The target was Immunity protein 50 from Bacillota, or possibly one domain of it. The site combined a face of β-strands with neighbouring helices and loops, and the binder was an antibody Fv.

Target sequence: MWHESLDKNVFISNLYNEIPELKNVRIAQIKIVDEGDRVTLVFDMPYFADKPPKKWIDAGYNTTIVYLDFFDIREINLKTVNNRYKGNIQITKDTDSTFTIFVTGSVEAKIKAGIGMIQSIEGYCNQLE

Starting design: VH: EVQLVESGGGLVQPGGSLRLSCAASGFTFSQYDMHWVRQAPGKGLEWVSAISVSGRVTYYADSVKGRFTISRDNSKNTLYLQMNSLRAEDTAVYYCAREGYDLESGTKIFDVWGQGTLVTVSS VL: DIQMTQSPSSLSASVGDRVTITCQASQDIRHKLNWYQQKPGKAPKLLIYDSDDLHTGVPSRFSGSGSGTDFTFTISSLQPEDIATYYCQQLPGRTATFGQGTKVEIK

This is the structural model for those sequences.
Amino acid sequence: MWHESLDKNVFISNLYNEIPELKNVRIAQIKIVDEGDRVTLVFDMPYFADKPPKKWIDAGYNTTIVYLDFFDIREINLKTVNNRYKGNIQITKDTDSTFTIFVTGSVEAKIKAGIGMIQSIEGYCNQLE
Amino acid sequence: EVQLVESGGGLVQPGGSLRLSCAASGFTFSQYDMHWVRQAPGKGLEWVSAISVSGRVTYYADSVKGRFTISRDNSKNTLYLQMNSLRAEDTAVYYCAREGYDLESGTKIFDVWGQGTLVTVSS
Amino acid sequence: DIQMTQSPSSLSASVGDRVTITCQASQDIRHKLNWYQQKPGKAPKLLIYDSDDLHTGVPSRFSGSGSGTDFTFTISSLQPEDIATYYCQQLPGRTATFGQGTKVEIK
């Protein structure tokens, strides 16, 4: 599963009965920072947490958003022809311990990185209709 | 007993250099992101720098970028701060802090602090 | 950059008084706000995390509340050992920011 090799991956496991595949998810941000040494990928989960913290329930949140950071960037390719990105996200750790991230859909990306982590996971209210 | 102990503080002239150390004991040092936080005399806390578990990812406050370098040696359970081009405004007590992570809320905390080491920059 | 503004900068109160300190973030930080106590000459100590969760061993007279941008820290009945400076702090992943601190003294 996409999260299993990322650093700081325990909290996401507490939120879901089974962590879903990242299919056709809203991609909120793709950021290249630190002179290209870091890429931040921000996306909504396919559905809200099964086991949300009480504070998320009390706030009326309906969407889980994930912030991933990748460091030691070895390759980045990014292509889009439009906006309002949705896509599939695949994250694999290769035998040489590097990450390969593929994004496919209305934005296409390939990222190779030496380090990957779940930087934060938050709730918010998304008004999708 | 979980402990962090800073050392290497002292008096230094403007433009000088100093290396701080933070010795960790009582926990698996290599599993924790680490931070430096400073406090000028009579002033509040100011975050300075962070380093990831592997030592490969570093972050700095704007006030110290390009002058300070954070590093760690996991085989020696030690965190370092190399301070170059020191200025009078760098005068402070420097604390090292361990980044804890509360699994129920997903919240990052500074759950363990050292007692600090004083750096004085004056001519 | 997220800025944290604490109020008041200092206060004096009598033993047994209720003390309230506020912290305002320049952006919505959800519940990701921590409170630290620093007694004179000592390192800071975590009291409250995630806005309102007490750290292990912290007396129940300490409490926190708030979300979004506005947060409150309360000592329900001030004790002599609570003389300290209190800091709010956020840690949104890569950097930490502290409030300026609130010095609490006994009248």

All effects on binding reported here, like the structures behind them, were computed by a prediction model and not measured in a laboratory. Binder residues are marked VH or VL and numbered sequentially along each chain, not by an antibody scheme; unmarked residues belong to the target.

In the starting model, VH D33 and VH E99 formed salt bridges with K8, while VL D50, VL D52 and VL D53 surrounded K55. VH V57 lay against F71 and I115, and CDR-H3 reached V10, F11, N14 and Q119. Each mutant was made from, and compared with, the current lead.

## Mutant 1: VL P92F

VL P92, in CDR-L3, had no stable contact with the target. Predicted affinity rose with phenylalanine, and this mutant became the current lead. The new ring rested against E122, and VH Y59 gained contact with F71. The benefit may have come from added contact surface or from releasing the backbone constraint of proline.

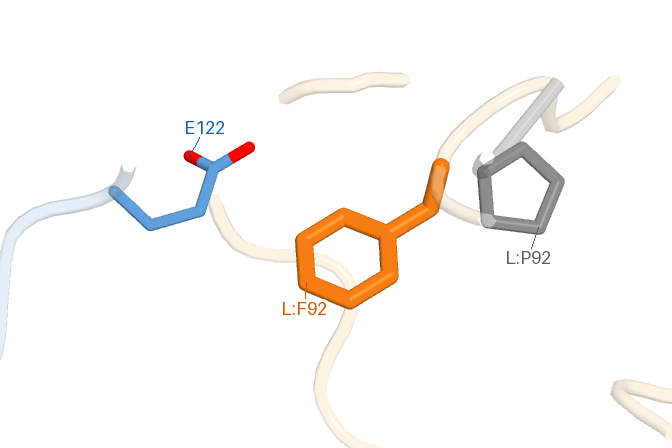
VL P92F beside E122, with the old side chain in gray, the new one in orange and the target in blue. Dashes in these pictures mark polar contacts in a single prediction; the text goes by what most predictions agree on, which may be fewer bonds.

## Mutant 2: VH V53D + VH Y101Q

VH V53 in CDR-H2 made no lasting contact, whereas VH Y101 in CDR-H3 lay against F11. The double mutant was superior by the score, and both substitutions were carried forward. VH D53 formed a salt bridge with K8, despite the like charge of nearby D7, and VH Q101 only grazed F11. VH E99 lost its bridge to K8, VH K108 no longer sat near that lysine, and VL R30 stopped packing against E122. Better charge pairing around K8 was a plausible cause, but neither substitution was tested alone.

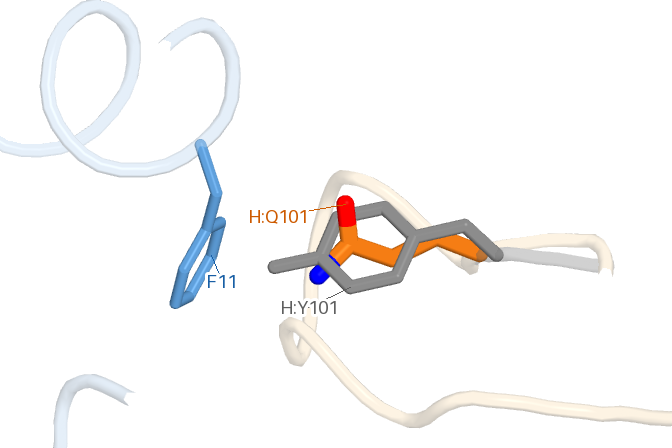
VH Y101Q beside target F11.

## Mutant 3: VL R94Y

VL R94 in CDR-L3 formed a salt bridge with D69, hydrogen-bonded to T40, and touched Q119 and the similarly charged R38. Tyrosine left predicted affinity about level and was not kept. It lay against F71 and M117, while VH D53 lost its bridge to K8. Hydrophobic packing may have offset the missing polar bonds.

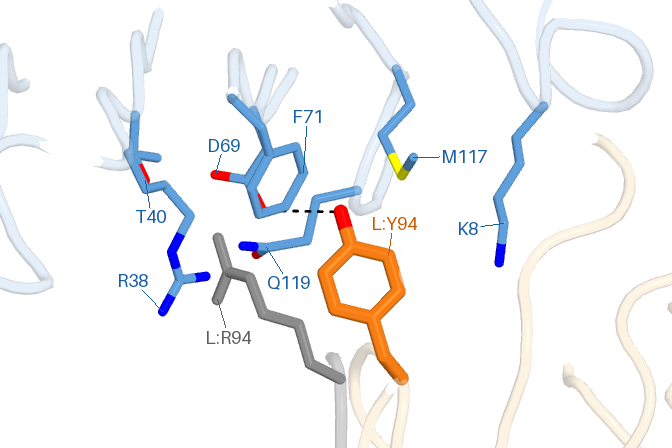
VL R94Y among target K8, R38, T40, D69, F71, M117 and Q119.

## Mutant 4: VH V57T

VH V57 in CDR-H2 sat on a patch formed by F71, I115 and M117. Predicted affinity decreased with threonine, so valine stayed. Threonine, similar in shape, touched the same residues. The likely cost was placing a hydroxyl group against a nonpolar surface.

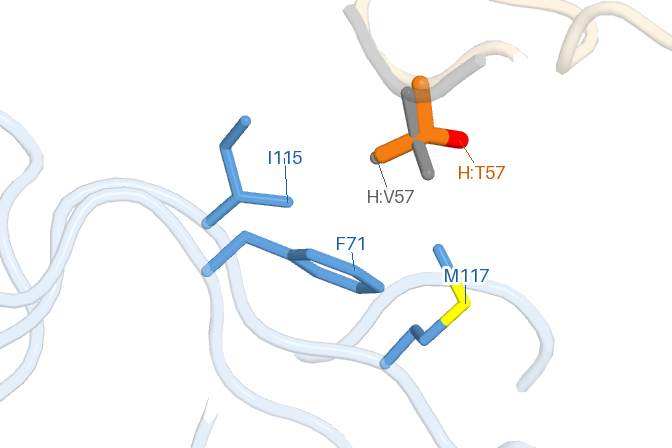
VH V57T against target F71, I115 and M117.

## Mutant 5: VL D53K

VL D53 was one of the CDR-L2 aspartates paired with K55. With lysine there, predicted affinity fell steeply, and the mutant was dropped. The model could not place this binder reliably, so no new contacts could be assigned. The charge reversal probably turned attraction to K55 into repulsion.

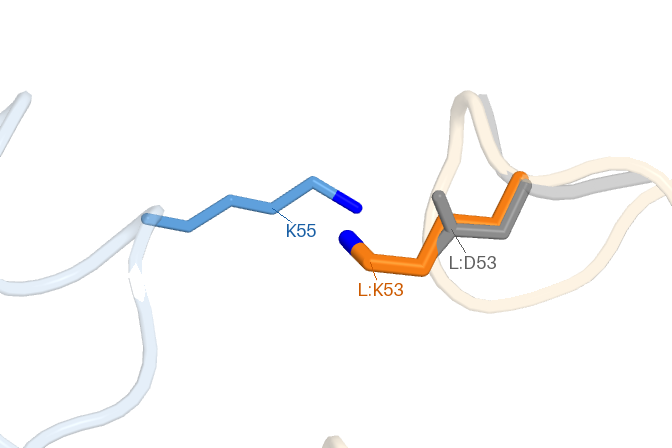
VL D53K near target K55, with the mutant overlaid on the earlier design's pose.

## Mutant 6: VL F92H

The phenylalanine introduced at VL 92 leaned on E122. Histidine was about equal by the score, and the current lead stood. It made no stable contact, and VH D53 lost its bridge to K8, but VL R30 gained a hydrogen bond to Y61 along with packing and a salt bridge to E122. These gains may have compensated, suggesting that the phenylalanine contact itself was replaceable.

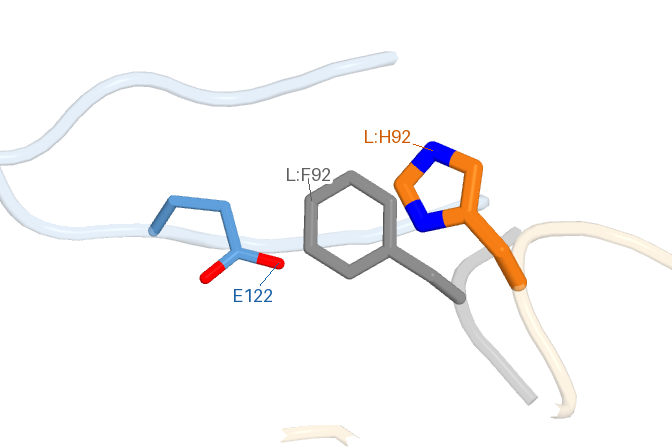
VL F92H beside target E122.

## Mutant 7: VL R94E

This substitution reversed the charge of the arginine that contacted R38, T40, D69 and Q119. It was expected neither to help nor to hurt binding, and was not adopted. Glutamate retained only the packing against Q119. Together with the tyrosine result, this suggested that arginine contributed little overall, perhaps because repulsion from R38 offset attraction to D69.

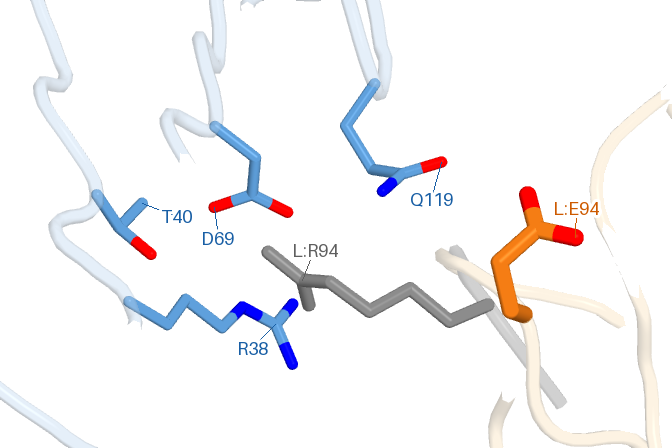
VL R94E with target R38, T40, D69 and Q119.

## Mutant 8: VL H31D

VL H31 in CDR-L1 rested against K55. The aspartate mutant was far inferior by the score and was discarded. It nevertheless formed a salt bridge with K55. Elsewhere, VH D33 gained packing against K8 and VH S54 bonded to D7, but VH D53 lost its bridge and VH R56 approached the positively charged K93. The contacts did not readily explain so large a drop, though another carboxylate may have crowded the acidic cluster around K55.

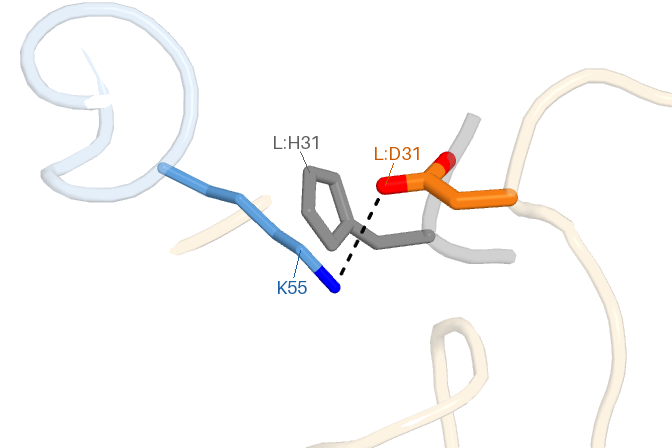
VL H31D beside target K55.

## Mutant 9: VH G106M

VH G106 in CDR-H3 made only glancing contact with F11. Methionine was expected to hurt binding and was not retained. It reached F11, L15, P53, W56 and I121, but the binder shifted on the target. Although new contacts formed at D7 and K8, the VH D53 salt bridge broke, VH V57 left I115 and VL H31 left K55. Accommodating the larger side chain apparently cost more than its packing returned.

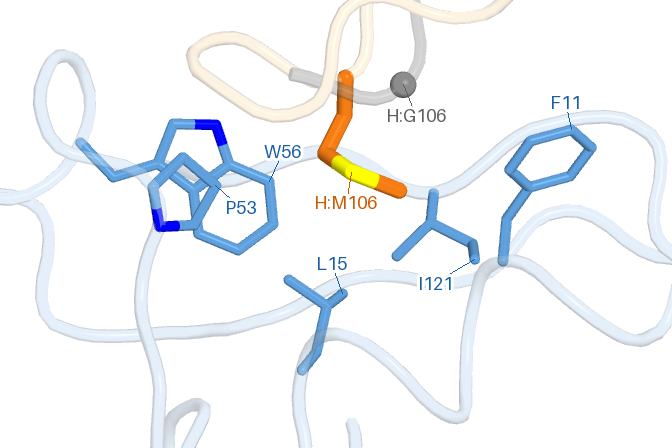
VH G106M among target F11, L15, P53, W56 and I121.

## Mutant 10: VH D33N

VH D33 in CDR-H1 formed a salt bridge with K8. Predicted affinity fell with the neutral amide, leaving the current lead in place. Asparagine scarcely reached K8, VH D53 also lost its bridge, and VH V57 lost contact with M117. Because asparagine and aspartate are nearly the same size, the missing charge was the likely cause.

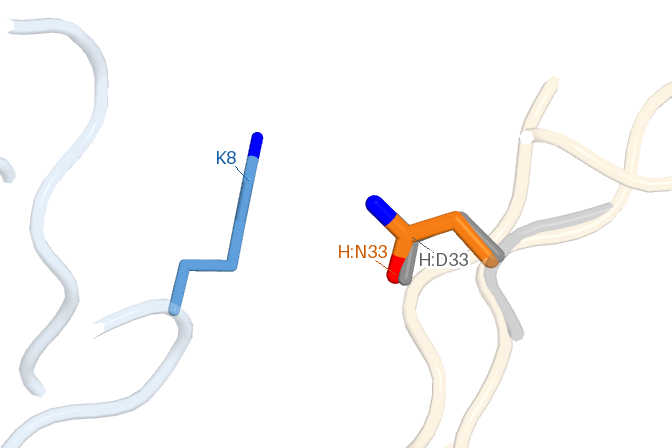
VH D33N beside target K8.

## Mutant 11: VL K32R

VL K32 in CDR-L1 was salt-bridged to E122. Arginine increased predicted affinity, and this mutant became the current lead. It kept the bridge and added a hydrogen bond to the backbone of I121. VH L103 gained a backbone hydrogen bond with N14, while VH V57 lost contact with M117. The broad guanidinium group probably helped by engaging a carboxylate and a backbone carbonyl at once.

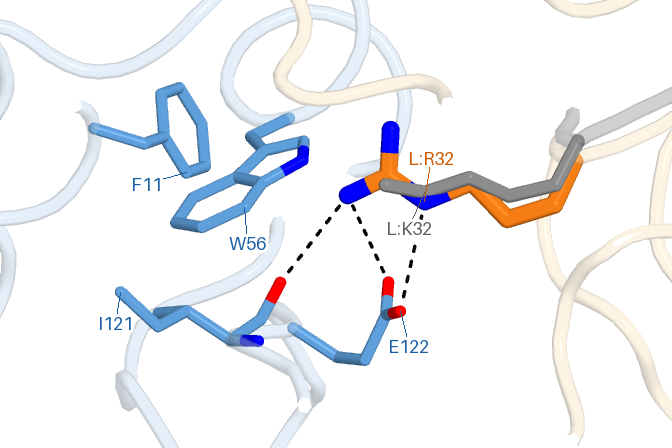
VL K32R with target F11, W56, I121 and E122.

## Mutant 12: VH G106M

Methionine again replaced the glycine that skimmed F11, now in the presence of VL R32. The mutant was inferior by the score, and glycine remained. Methionine contacted F11 and L15, and VH Q101 settled against F11, but VH L103 lost its contacts with V10 and N14. In both backgrounds, bulk here seemed to displace useful interactions elsewhere.

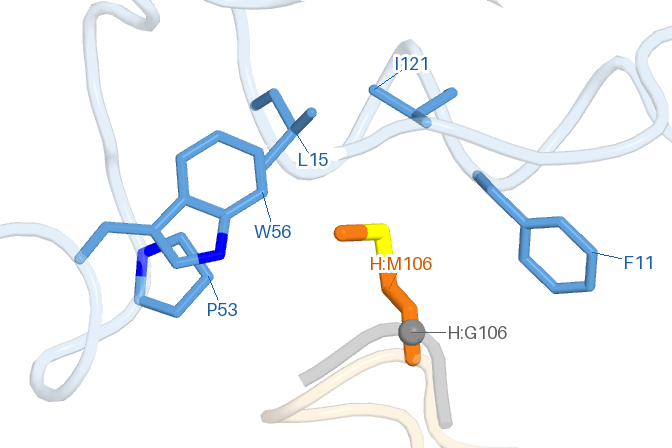
VH G106M with target F11, L15, P53, W56 and I121.

## Mutant 13: VH S54N

VH S54 in CDR-H2 had no consistent partner on the target. Predicted affinity was essentially unchanged with asparagine, which was not carried forward. It hydrogen-bonded to D7, and VH V57 regained M117. The new bond may have done little more than replace bonds to water.

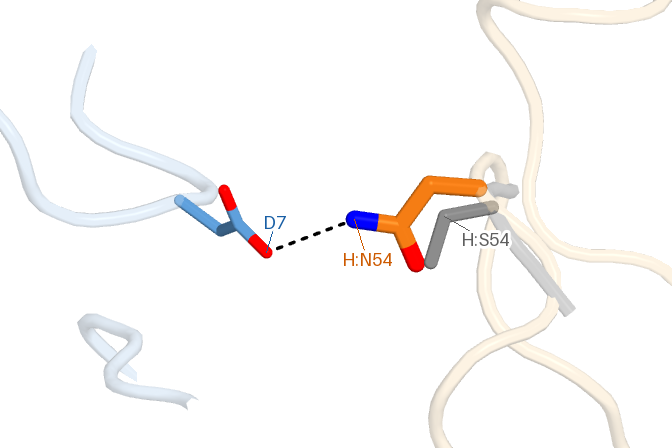
VH S54N beside target D7.

## Mutant 14: VH D33E

This substitution lengthened the acidic side chain that paired with K8. Predicted affinity decreased, so aspartate was kept. Glutamate both bridged to and packed against K8. VH E99 also bridged to the lysine, but VH D53 lost its bridge and the positive VH K108 came close to K8. Charge alone was thus apparently insufficient, and the extra length may have disturbed the surrounding network.

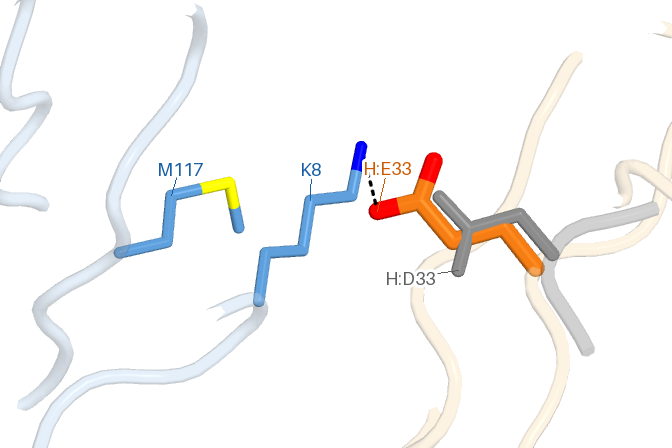
VH D33E with target K8 and M117.

## Mutant 15: VH D33Q + VH D53R

Both aspartates formed salt bridges with K8 in the current lead. Replacing them together made little difference by the score, and the pair was not adopted. VH Q33 only brushed K8 and M117, while VH R53 formed a salt bridge with D7. VH K108 lost its hydrogen bonds to Q119 and lay near K8. Pairing with D7 may have compensated, but the contacts did not fully explain why these losses were tolerated.

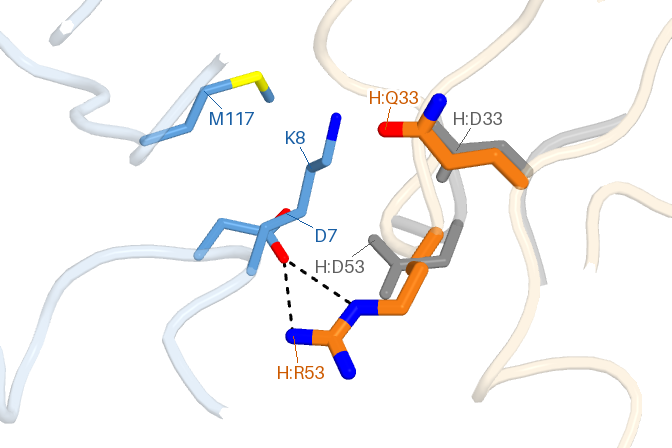
VH D33Q + VH D53R with target D7, K8 and M117.

## Mutant 16: VL H55Y

VL H55 in CDR-L2 made no persistent contact with the target. Tyrosine had no appreciable effect on predicted affinity, and histidine stayed. The new ring also found no partner, probably because this position lay outside the interface.

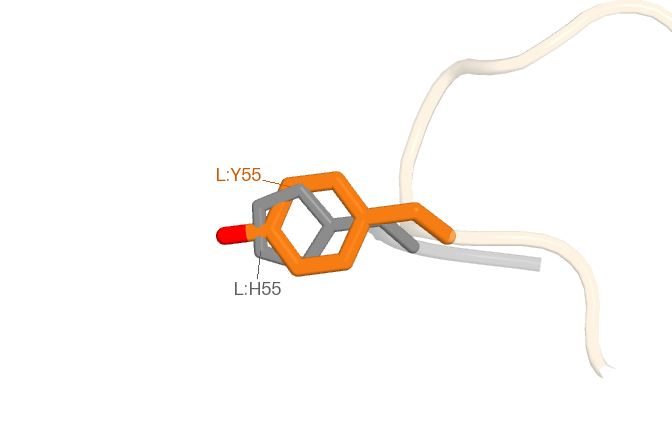
VL H55Y, with no target residue close enough to be drawn.

## The final design and the target's preferences

Mutant 11 was the best design overall, carrying VH V53D + VH Y101Q + VL K32R + VL P92F. It was far superior to the starting design by the score, and its interface was predicted with confidence.

Final design: VH: EVQLVESGGGLVQPGGSLRLSCAASGFTFSQYDMHWVRQAPGKGLEWVSAISDSGRVTYYADSVKGRFTISRDNSKNTLYLQMNSLRAEDTAVYYCAREGQDLESGTKIFDVWGQGTLVTVSS VL: DIQMTQSPSSLSASVGDRVTITCQASQDIRHRLNWYQQKPGKAPKLLIYDSDDLHTGVPSRFSGSGSGTDFTFTISSLQPEDIATYYCQQLFGRTATFGQGTKVEIK

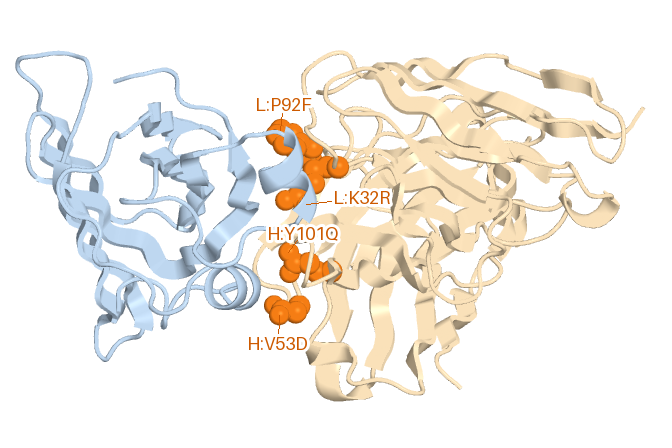
The final complex, with the target in pale blue, the binder in pale orange and side chains that differ from the start as orange spheres.

The predictions favored short acidic side chains around two target lysines: VH D33 and VH D53 at K8, and VL D50, VL D52 and VL D53 at K55, with VL H31 packed alongside. Near E122, they favored arginine at VL 32, which also reached the I121 backbone, and phenylalanine or histidine over proline at VL 92. The F71 and I115 patch suited a nonpolar valine at VH 57. VH L103, at V10 and N14, and VH K108, at Q119, also formed part of the interface but were never varied. VL 94, VL 55 and VH 54 tolerated the substitutions tried without benefit.

The changes most strongly expected to hurt binding were a positive charge at VL 53 and an additional acid at VL 31. The predictions also disfavored a hydroxyl at VH 57, methionine in place of VH G106, and neutralizing or lengthening VH D33 on its own. New contacts did not reliably raise predicted affinity, so each had to be weighed against what it displaced.